The target is a DUF4157 domain-containing protein from Bacteroidota.

Target sequence: MRFKGFLLNIPSLWVDGMALFPFILSRRKTPSRYFLNHERIHLKQQLELGLVIFYVWYFVEYLIRLAQYRKHYLAYLHISFEKEAYTHERDLGYLRKRRFCAWWKYL

Starting minibinder sequence: MSAEEFKAYLLYLNELDAGFIAAAKLGFDEDDIDEAIDDAYEEAEKAAEKVDDKDAKKTLKKVLKKRKKKIKKIVKKISSQ

Predicted starting complex, target first:
């Protein structure tokens, strides 16, 4: 994916950042390059699944992980989409080599 | 992939196109929006190649080609205003 996302600064955002293809929503005005790479991985996941299916799957997986770990942050970290994004966020070349639906490996 | 499953994917493309229109109306650069459109439709074309029904695959490729041209024209018109 060559597209890098359209950055929208929303200081009142309830999370540090989120991806809503084609936009990256950020609480911070100038997010770090690693933050942007993380959200770009989510843009690619959303492009593969669609926004509705992405967020329904995200939420269902969150509930499954919450039942497993009983802690919100651990549940979040074990969502397949987030495992992929965190694993590769410091690799700025990752999206050039990423395979279709690579998040599947992190289920 | 069945043709019915890919029909649902085409409805999803309407949501992506709305995002491109929103980006154009917000004043983002036309060349960057064209790149986003190319990336989105490239993924859709890859998915269409995996459709087993030969007639459905041909129809889906036609639809994607026409839709891609249409959304690029709409963005160009908005960006020129």
């Amino acid at each position: 994916m060559r597209f890098k996302g359209f950055l929208l600064n929303i200081p009142s955002l309830w999370v540090d950042g989120m991806a809503l293809f084609p936009f990256i929503l950020s609480r911070r005005k100038t997010p770090s390059r690693y933050f942007l790479n993380h959200e770009r991985i989510h843009l690619k996941q959303q492009l593969e699944l669609g926004l509705v299916i992405f967020y329904v799957w995200y939420f269902v997986e969150y509930l499954i992980r919450l039942a497993q770990y009983r802690k919100h942050y651990l549940a979040y970290l074990h969502i397949s989409f987030e495992k992929e994004a965190y694993t590769h966020e410091r690799d700025l070349g990752y999206l050039r080599k990423r395979r279709f639906c690579a998040w599947w490996k992190y289920l | 992939m069945s043709a019915e499953e890919f029909k649902a994917y085409l409805l999803y493309l309407n949501e992506l196109d709305a995002g491109f229109i929103a980006a154009a109306k917000l004043g983002f650069d036309e060349d960057d929006i064209d790149e986003a459109i190319d990336d989105a439709y490239e993924e859709a074309e890859k998915a269409a190649e995996k459709v087993d029904d030969k007639d459905a695959k041909k129809t889906l490729k036609k639809v994607l080609k026409k839709r891609k041209k249409k959304i690029k024209k709409i963005v160009k018109k908005i960006s020129s205003q």

All structures and binding outcomes described here came from computation rather than measurement.

## Design 1: A23L

The A23L mutant had greatly diminished predicted binding compared with the baseline, the best design so far and here the starting sequence. Binder A23, in helix 1, had rested against target F6 and F23. With leucine, the binder could not be placed reliably, suggesting that these rings left room for little more than a methyl group. The mutation was dropped.

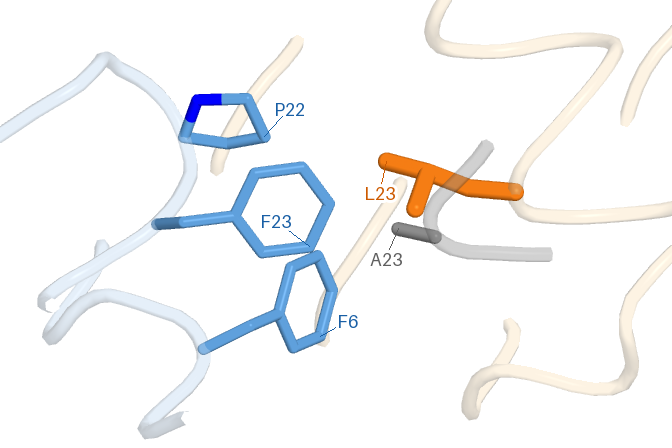
A23L beside target F6, P22 and F23, with the old side chain in gray, the new one in orange and target residues in blue. Each close-up shows one of several predicted models, with close polar atoms joined by dashes; the text goes by what most predictions agree on, which may be fewer bonds.

## Design 2: Y12F/D32E

The predicted effect of Y12F/D32E was to reduce target engagement. In helix 1, binder Y12 had touched target G50, and phenylalanine also reached L47 and L49. In helix 2, binder residue 32 lay against target F6 as either acid. The wider contact did not explain the decline, which could have come from the lost hydroxyl or the longer acid. Neither mutation was kept.

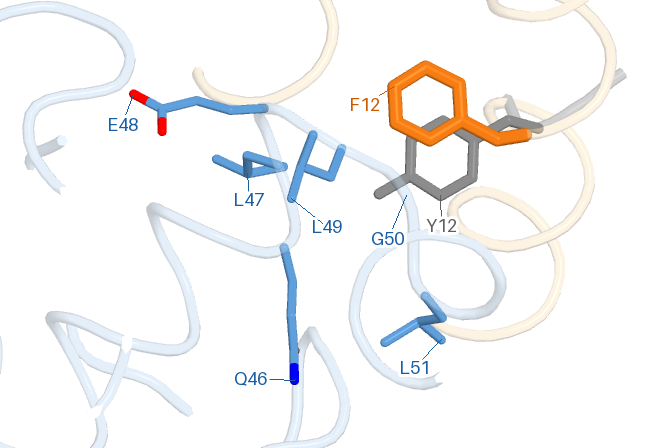
Y12F with the target stretch from Q46 to L51.

## Design 3: A23D/L26K

A23D/L26K was predicted to make a much looser binder than the baseline. Binder A23 and L26 had both covered target F23 from helix 1, with A23 also meeting target F6. The variant had no dependable bound arrangement and was discarded. Burying charges against this nonpolar patch was probably costly, although neither mutation could be blamed alone.

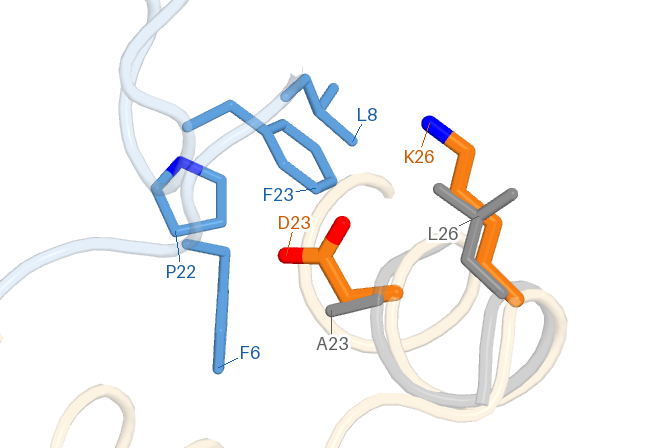
A23D/L26K laid onto the baseline's pose, near target F6, L8, P22 and F23.

## Design 4: S79L

For S79L, the computed verdict was neutral for binding. Binder position 79, in helix 3, made no lasting contact with the target as serine or leucine, which probably explained why its polarity mattered little. The baseline kept serine.

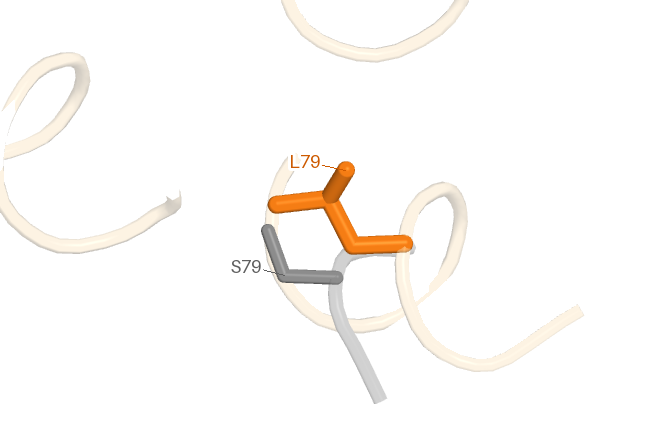
S79L, with no target residue near enough to draw.

## Design 5: G19M

In predicted binding, the G19M variant fell far short of the baseline. Binder G19, in helix 1, had only grazed target P22 and F23, whereas methionine pressed against both. Binder Y9 gained a hydrogen bond to the backbone of target L47, but binder A22 lost target F23. The added side chain may have wedged the helix out of its close fit, and glycine stayed.

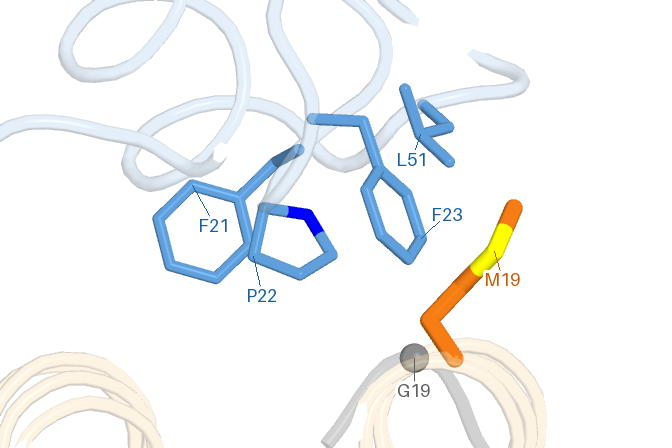
G19M among target F21, P22, F23 and L51.

## Design 6: D32F/E43K

With D32F/E43K in place, modelled binding was much weaker than for the baseline. In helix 2, binder D32 had touched target F6, while binder E43 had formed a salt bridge with target K44, leaned on L47 and sat near the like-charged E48. No reliable complex emerged, and both mutations were dropped. The new lysine may have been repelled by target K44, but the bulk of D32F could also have been responsible.

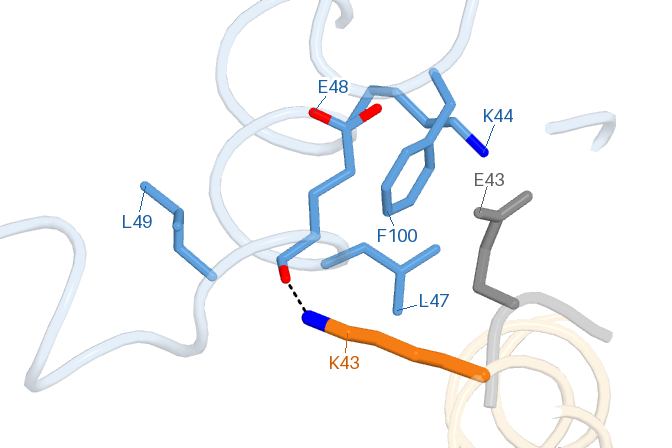
E43K near target K44, L47, E48, L49 and F100.

## Design 7: A23W

The A23W mutant showed sharply diminished predicted binding and was set aside. The fit of binder A23 against target F6 and F23 gave way to an uncertain placement. Aromatic rings often pair well, but tryptophan apparently had no space here.

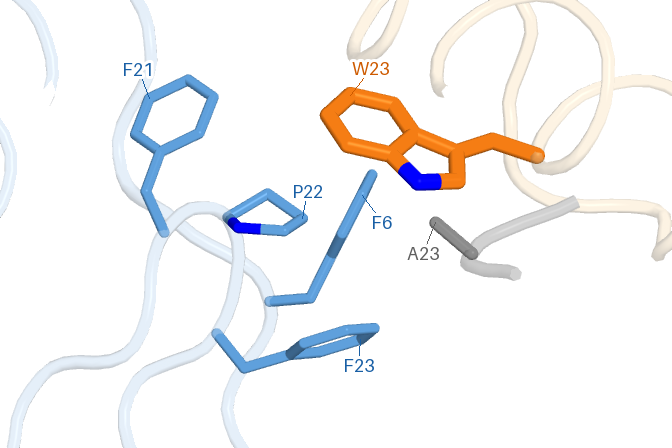
A23W beside target F6, F21, P22 and F23.

## Design 8: F20Y

The computed effect of F20Y was reduced engagement relative to the baseline. Binder F20, in helix 1, had contacted target F21 and P22, and tyrosine retained only F21. Its hydroxyl may have added unwelcome length and polarity at a nonpolar site. The mutation was not kept.

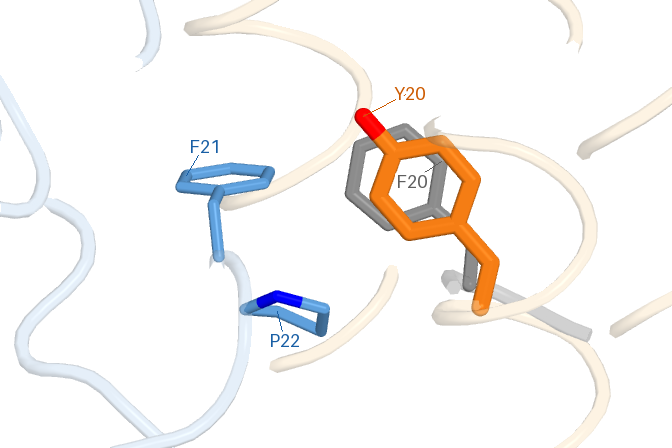
F20Y next to target F21 and P22.

## Design 9: F28G

F28G was expected to make a far looser binder. From the loop after helix 1, binder F28 had spanned target F6, L8 and F23, and with glycine no convincing complex was found. Removing the ring probably cost hydrophobic burial and made the loop more flexible. Phenylalanine stayed.

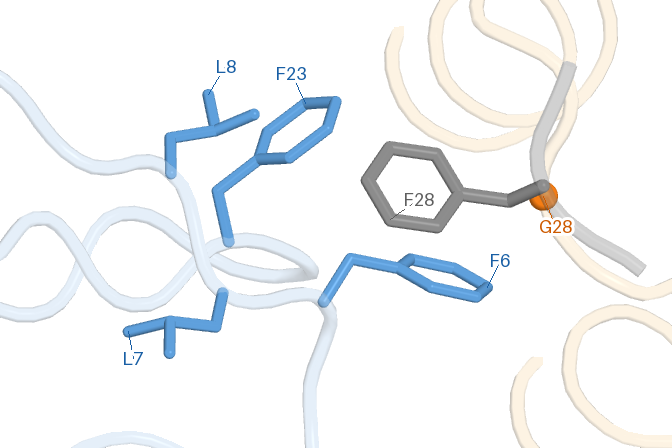
F28G with target F6, L7, L8 and F23.

## Design 10: A23V

A23V was computed to be strongly destabilizing for binding and was rejected. Where binder A23 had nestled against target F6 and F23, valine left the binding mode unresolved. Even this modest enlargement seemed too much, and valine's branching near the backbone also suits helices poorly.

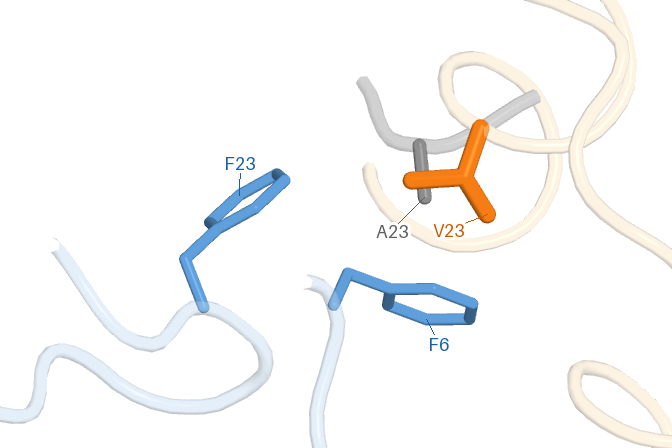
A23V beside target F6 and F23.

## Design 11: Y12F/F28E

The Y12F/F28E variant underperformed the baseline in predicted binding. Binder residue 12 still touched target G50, while glutamate in the binder's loop kept target F6 but lost L8 and F23. Reduced hydrophobic cover was a plausible cause, though Y12F, never tried alone, may have contributed. Neither was carried forward.

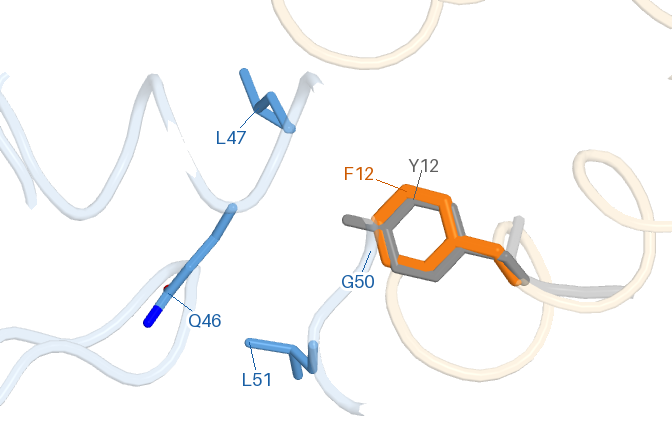
Y12F near target Q46, L47, G50 and L51.

## Design 12: A36L

With A36L in place, predicted binding was far weaker. Binder A36, in helix 2, had sat against target F3, and the leucine variant could not be positioned with confidence. This looked like another closely fitted site with no room for bulk, and alanine remained.

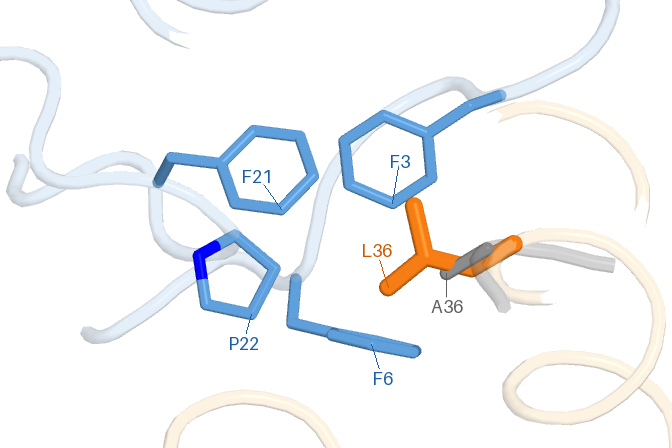
A36L among target F3, F6, F21 and P22.

## Design 13: A23F

The A23F mutant had severely diminished modelled binding and was discarded. No trustworthy interface replaced the contacts of binder A23 with target F6 and F23. Valine, leucine, tryptophan and phenylalanine had now fared alike, pointing to size as the constraint.

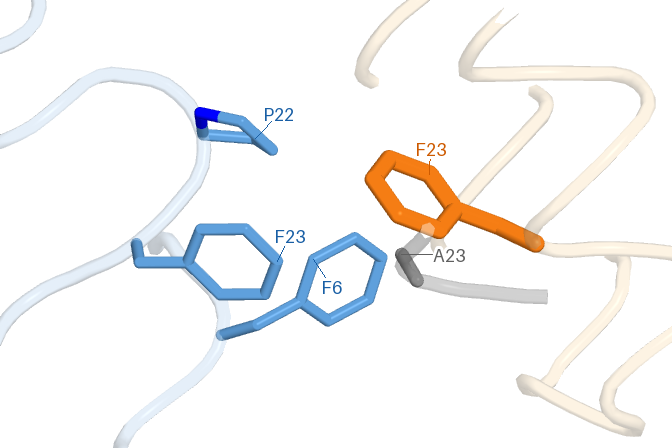
A23F beside target F6, P22 and F23.

## Design 14: L16I

The predicted effect of L16I was improved target engagement. Binder residue 16, in helix 1, contacted target F21 before and after, so the contact changes lay elsewhere. Binder L26 gained target L8, binder A36 gained target F6, and binder D39 settled against target F3, while binder E35 lost target R2. A differently branched side chain of equal size may have reseated the binder a little. This design became the baseline.

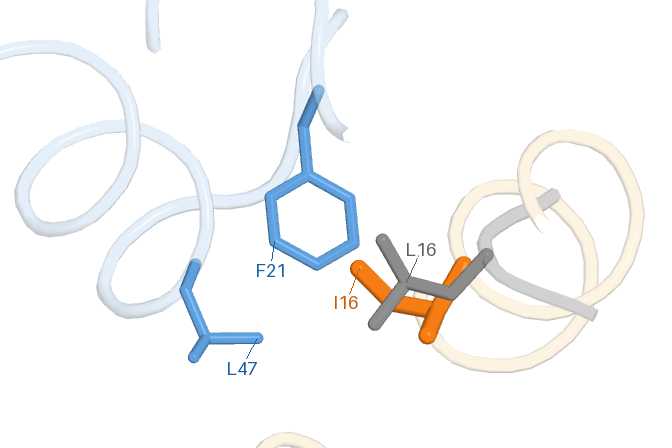
L16I with target F21 and L47.

## Design 15: I16F/A23W

I16F/A23W was predicted to make a much looser binder than the new baseline. Binder I16 had met target F21, and binder A23 target F6 and F23, but the variant found no clear placement. A23W had already done similar damage alone, so little could be learned about I16F. Both were dropped.

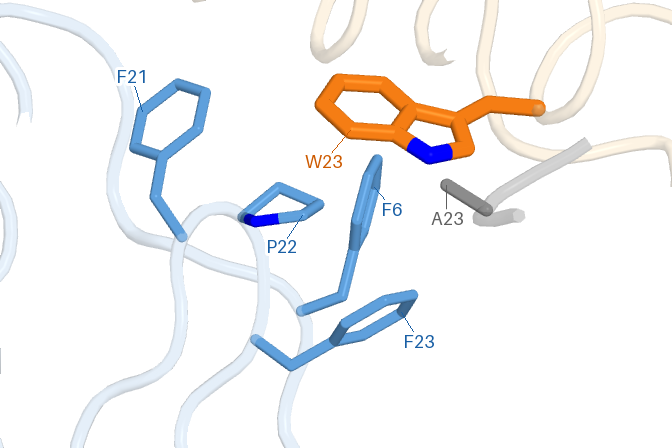
A23W among target F6, F21, P22 and F23.

## Design 16: E42I/E43D

The computed verdict on E42I/E43D was that it destabilized binding. In helix 2, binder E42 had brushed target R2, whereas isoleucine made no persistent contact. The shorter acid at binder position 43 kept the salt bridge to target K44 but lost target L47, which binder I16 now touched. Retaining the salt bridge seemed insufficient, though the two mutations' effects could not be separated. The baseline was unchanged.

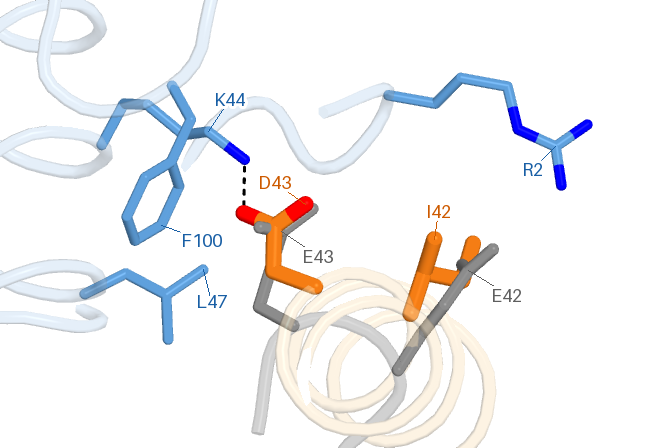
E42I/E43D near target R2, K44, L47 and F100.

## Design 17: F20L

The F20L variant outperformed the baseline in predicted binding. Leucine kept target F21 and gave up P22, as tyrosine had, so that contact appeared dispensable. Binder E35 regained target R2, but binder L26 and A36 lost target L8 and F6, respectively. Like charges also drew close: binder E43 to target E48, and binder K46 to target K44. These contacts did not explain the gain, although a smaller nonpolar residue may have fitted more easily. F20L joined L16I in the baseline.

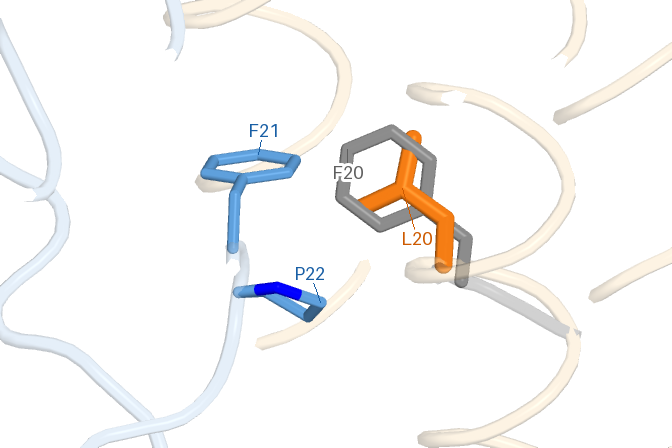
F20L next to target F21 and P22.

## Design 18: E43T/K50M

With E43T/K50M in place, modelled binding was stronger than for the baseline. At binder position 43, threonine replaced the salt bridge to target K44 with a hydrogen bond, kept L47 and lay against E48. Farther along helix 2, binder K50 had rested on target F100, which methionine only skimmed. Binder I16 and A40 gained target L47, and binder K46 was no longer close to target K44. Relief of charge repulsion and fuller cover of target L47 were plausible reasons, but the credit belonged to the pair. Both were carried forward.

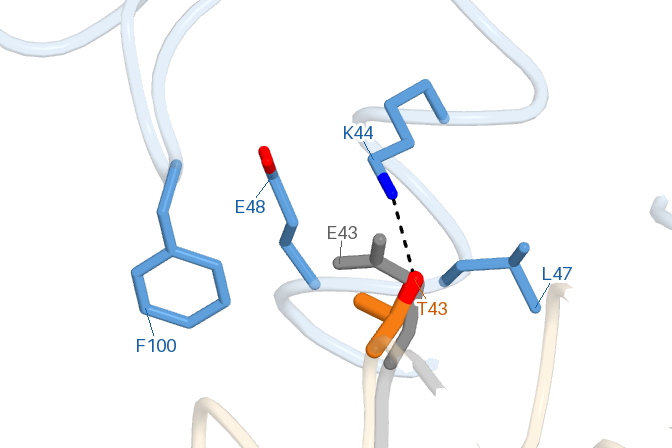
E43T with target K44, L47, E48 and F100.

## Design 19: G19Q/S79K

The G19Q/S79K mutant had diminished predicted binding. Binder G19 had lightly touched target F21, P22 and F23, whereas glutamine contacted target F21 and L51 and hydrogen-bonded to the F21 backbone. Binder residue 79 still had no stable contact. As with G19M, binder A22 lost target F23, suggesting that a side chain at position 19 again disturbed the fit. Neither mutation was kept.

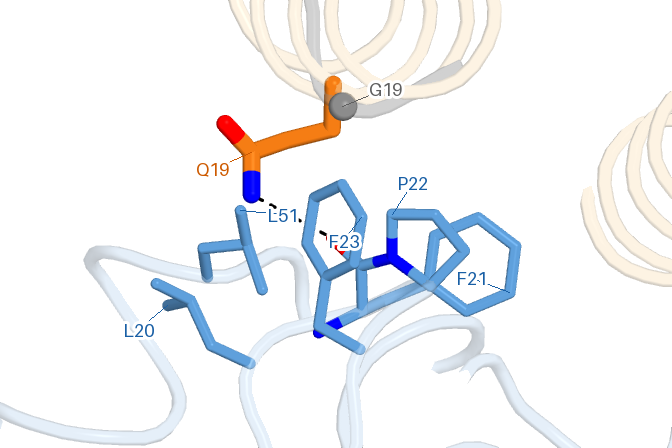
G19Q among target L20, F21, P22, F23 and L51.

## The final design

The best design overall was design 18, carrying L16I/F20L/E43T/K50M. It was predicted to bind far better than the start, with a confidently modelled interface.

Final sequence: MSAEEFKAYLLYLNEIDAGLIAAAKLGFDEDDIDEAIDDAYETAEKAAEMVDDKDAKKTLKKVLKKRKKKIKKIVKKISSQ

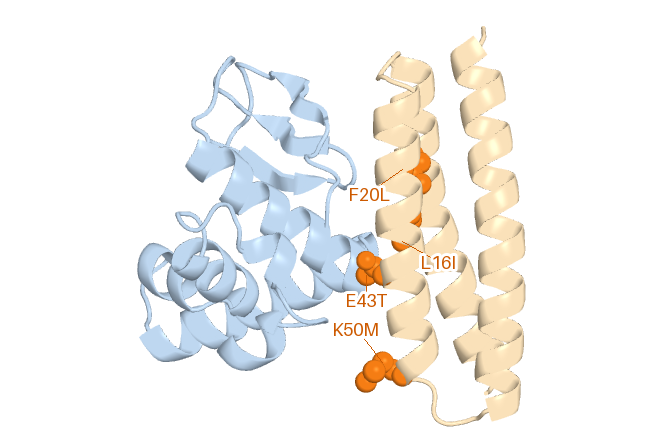
The final complex, with the target in pale blue, the binder in pale orange and side chains changed from the start as orange spheres.

## What the target wanted

The predictions favored close nonpolar cover of target F3, F6, L8, F21 and F23. Binder F28 supplied a large ring, supported by A22, L26 and I33, while binder positions 19, 23 and 36 did best as glycine, alanine and alanine. Against target F21, medium aliphatic side chains were preferred: isoleucine at binder position 16 and leucine at 20.

Polar contacts flanked this core. Binder E35 formed a salt bridge with target R2, and binder D39 hydrogen-bonded to the backbone of target R2 and F3. Binder Y12 and E15 bonded to the backbone of target L47 and L51, respectively, though none of these binder residues was mutated alone. Beside the oppositely charged target K44 and E48, neutral threonine was favored at binder position 43, in combination with K50M.

The predictions argued against enlarging binder residues 19, 23 or 36, removing the ring at 28, adding a hydroxyl at 20, or bringing charges against target F23. Added contacts were no guarantee of better predicted binding, and preserving the close fit seemed to matter more.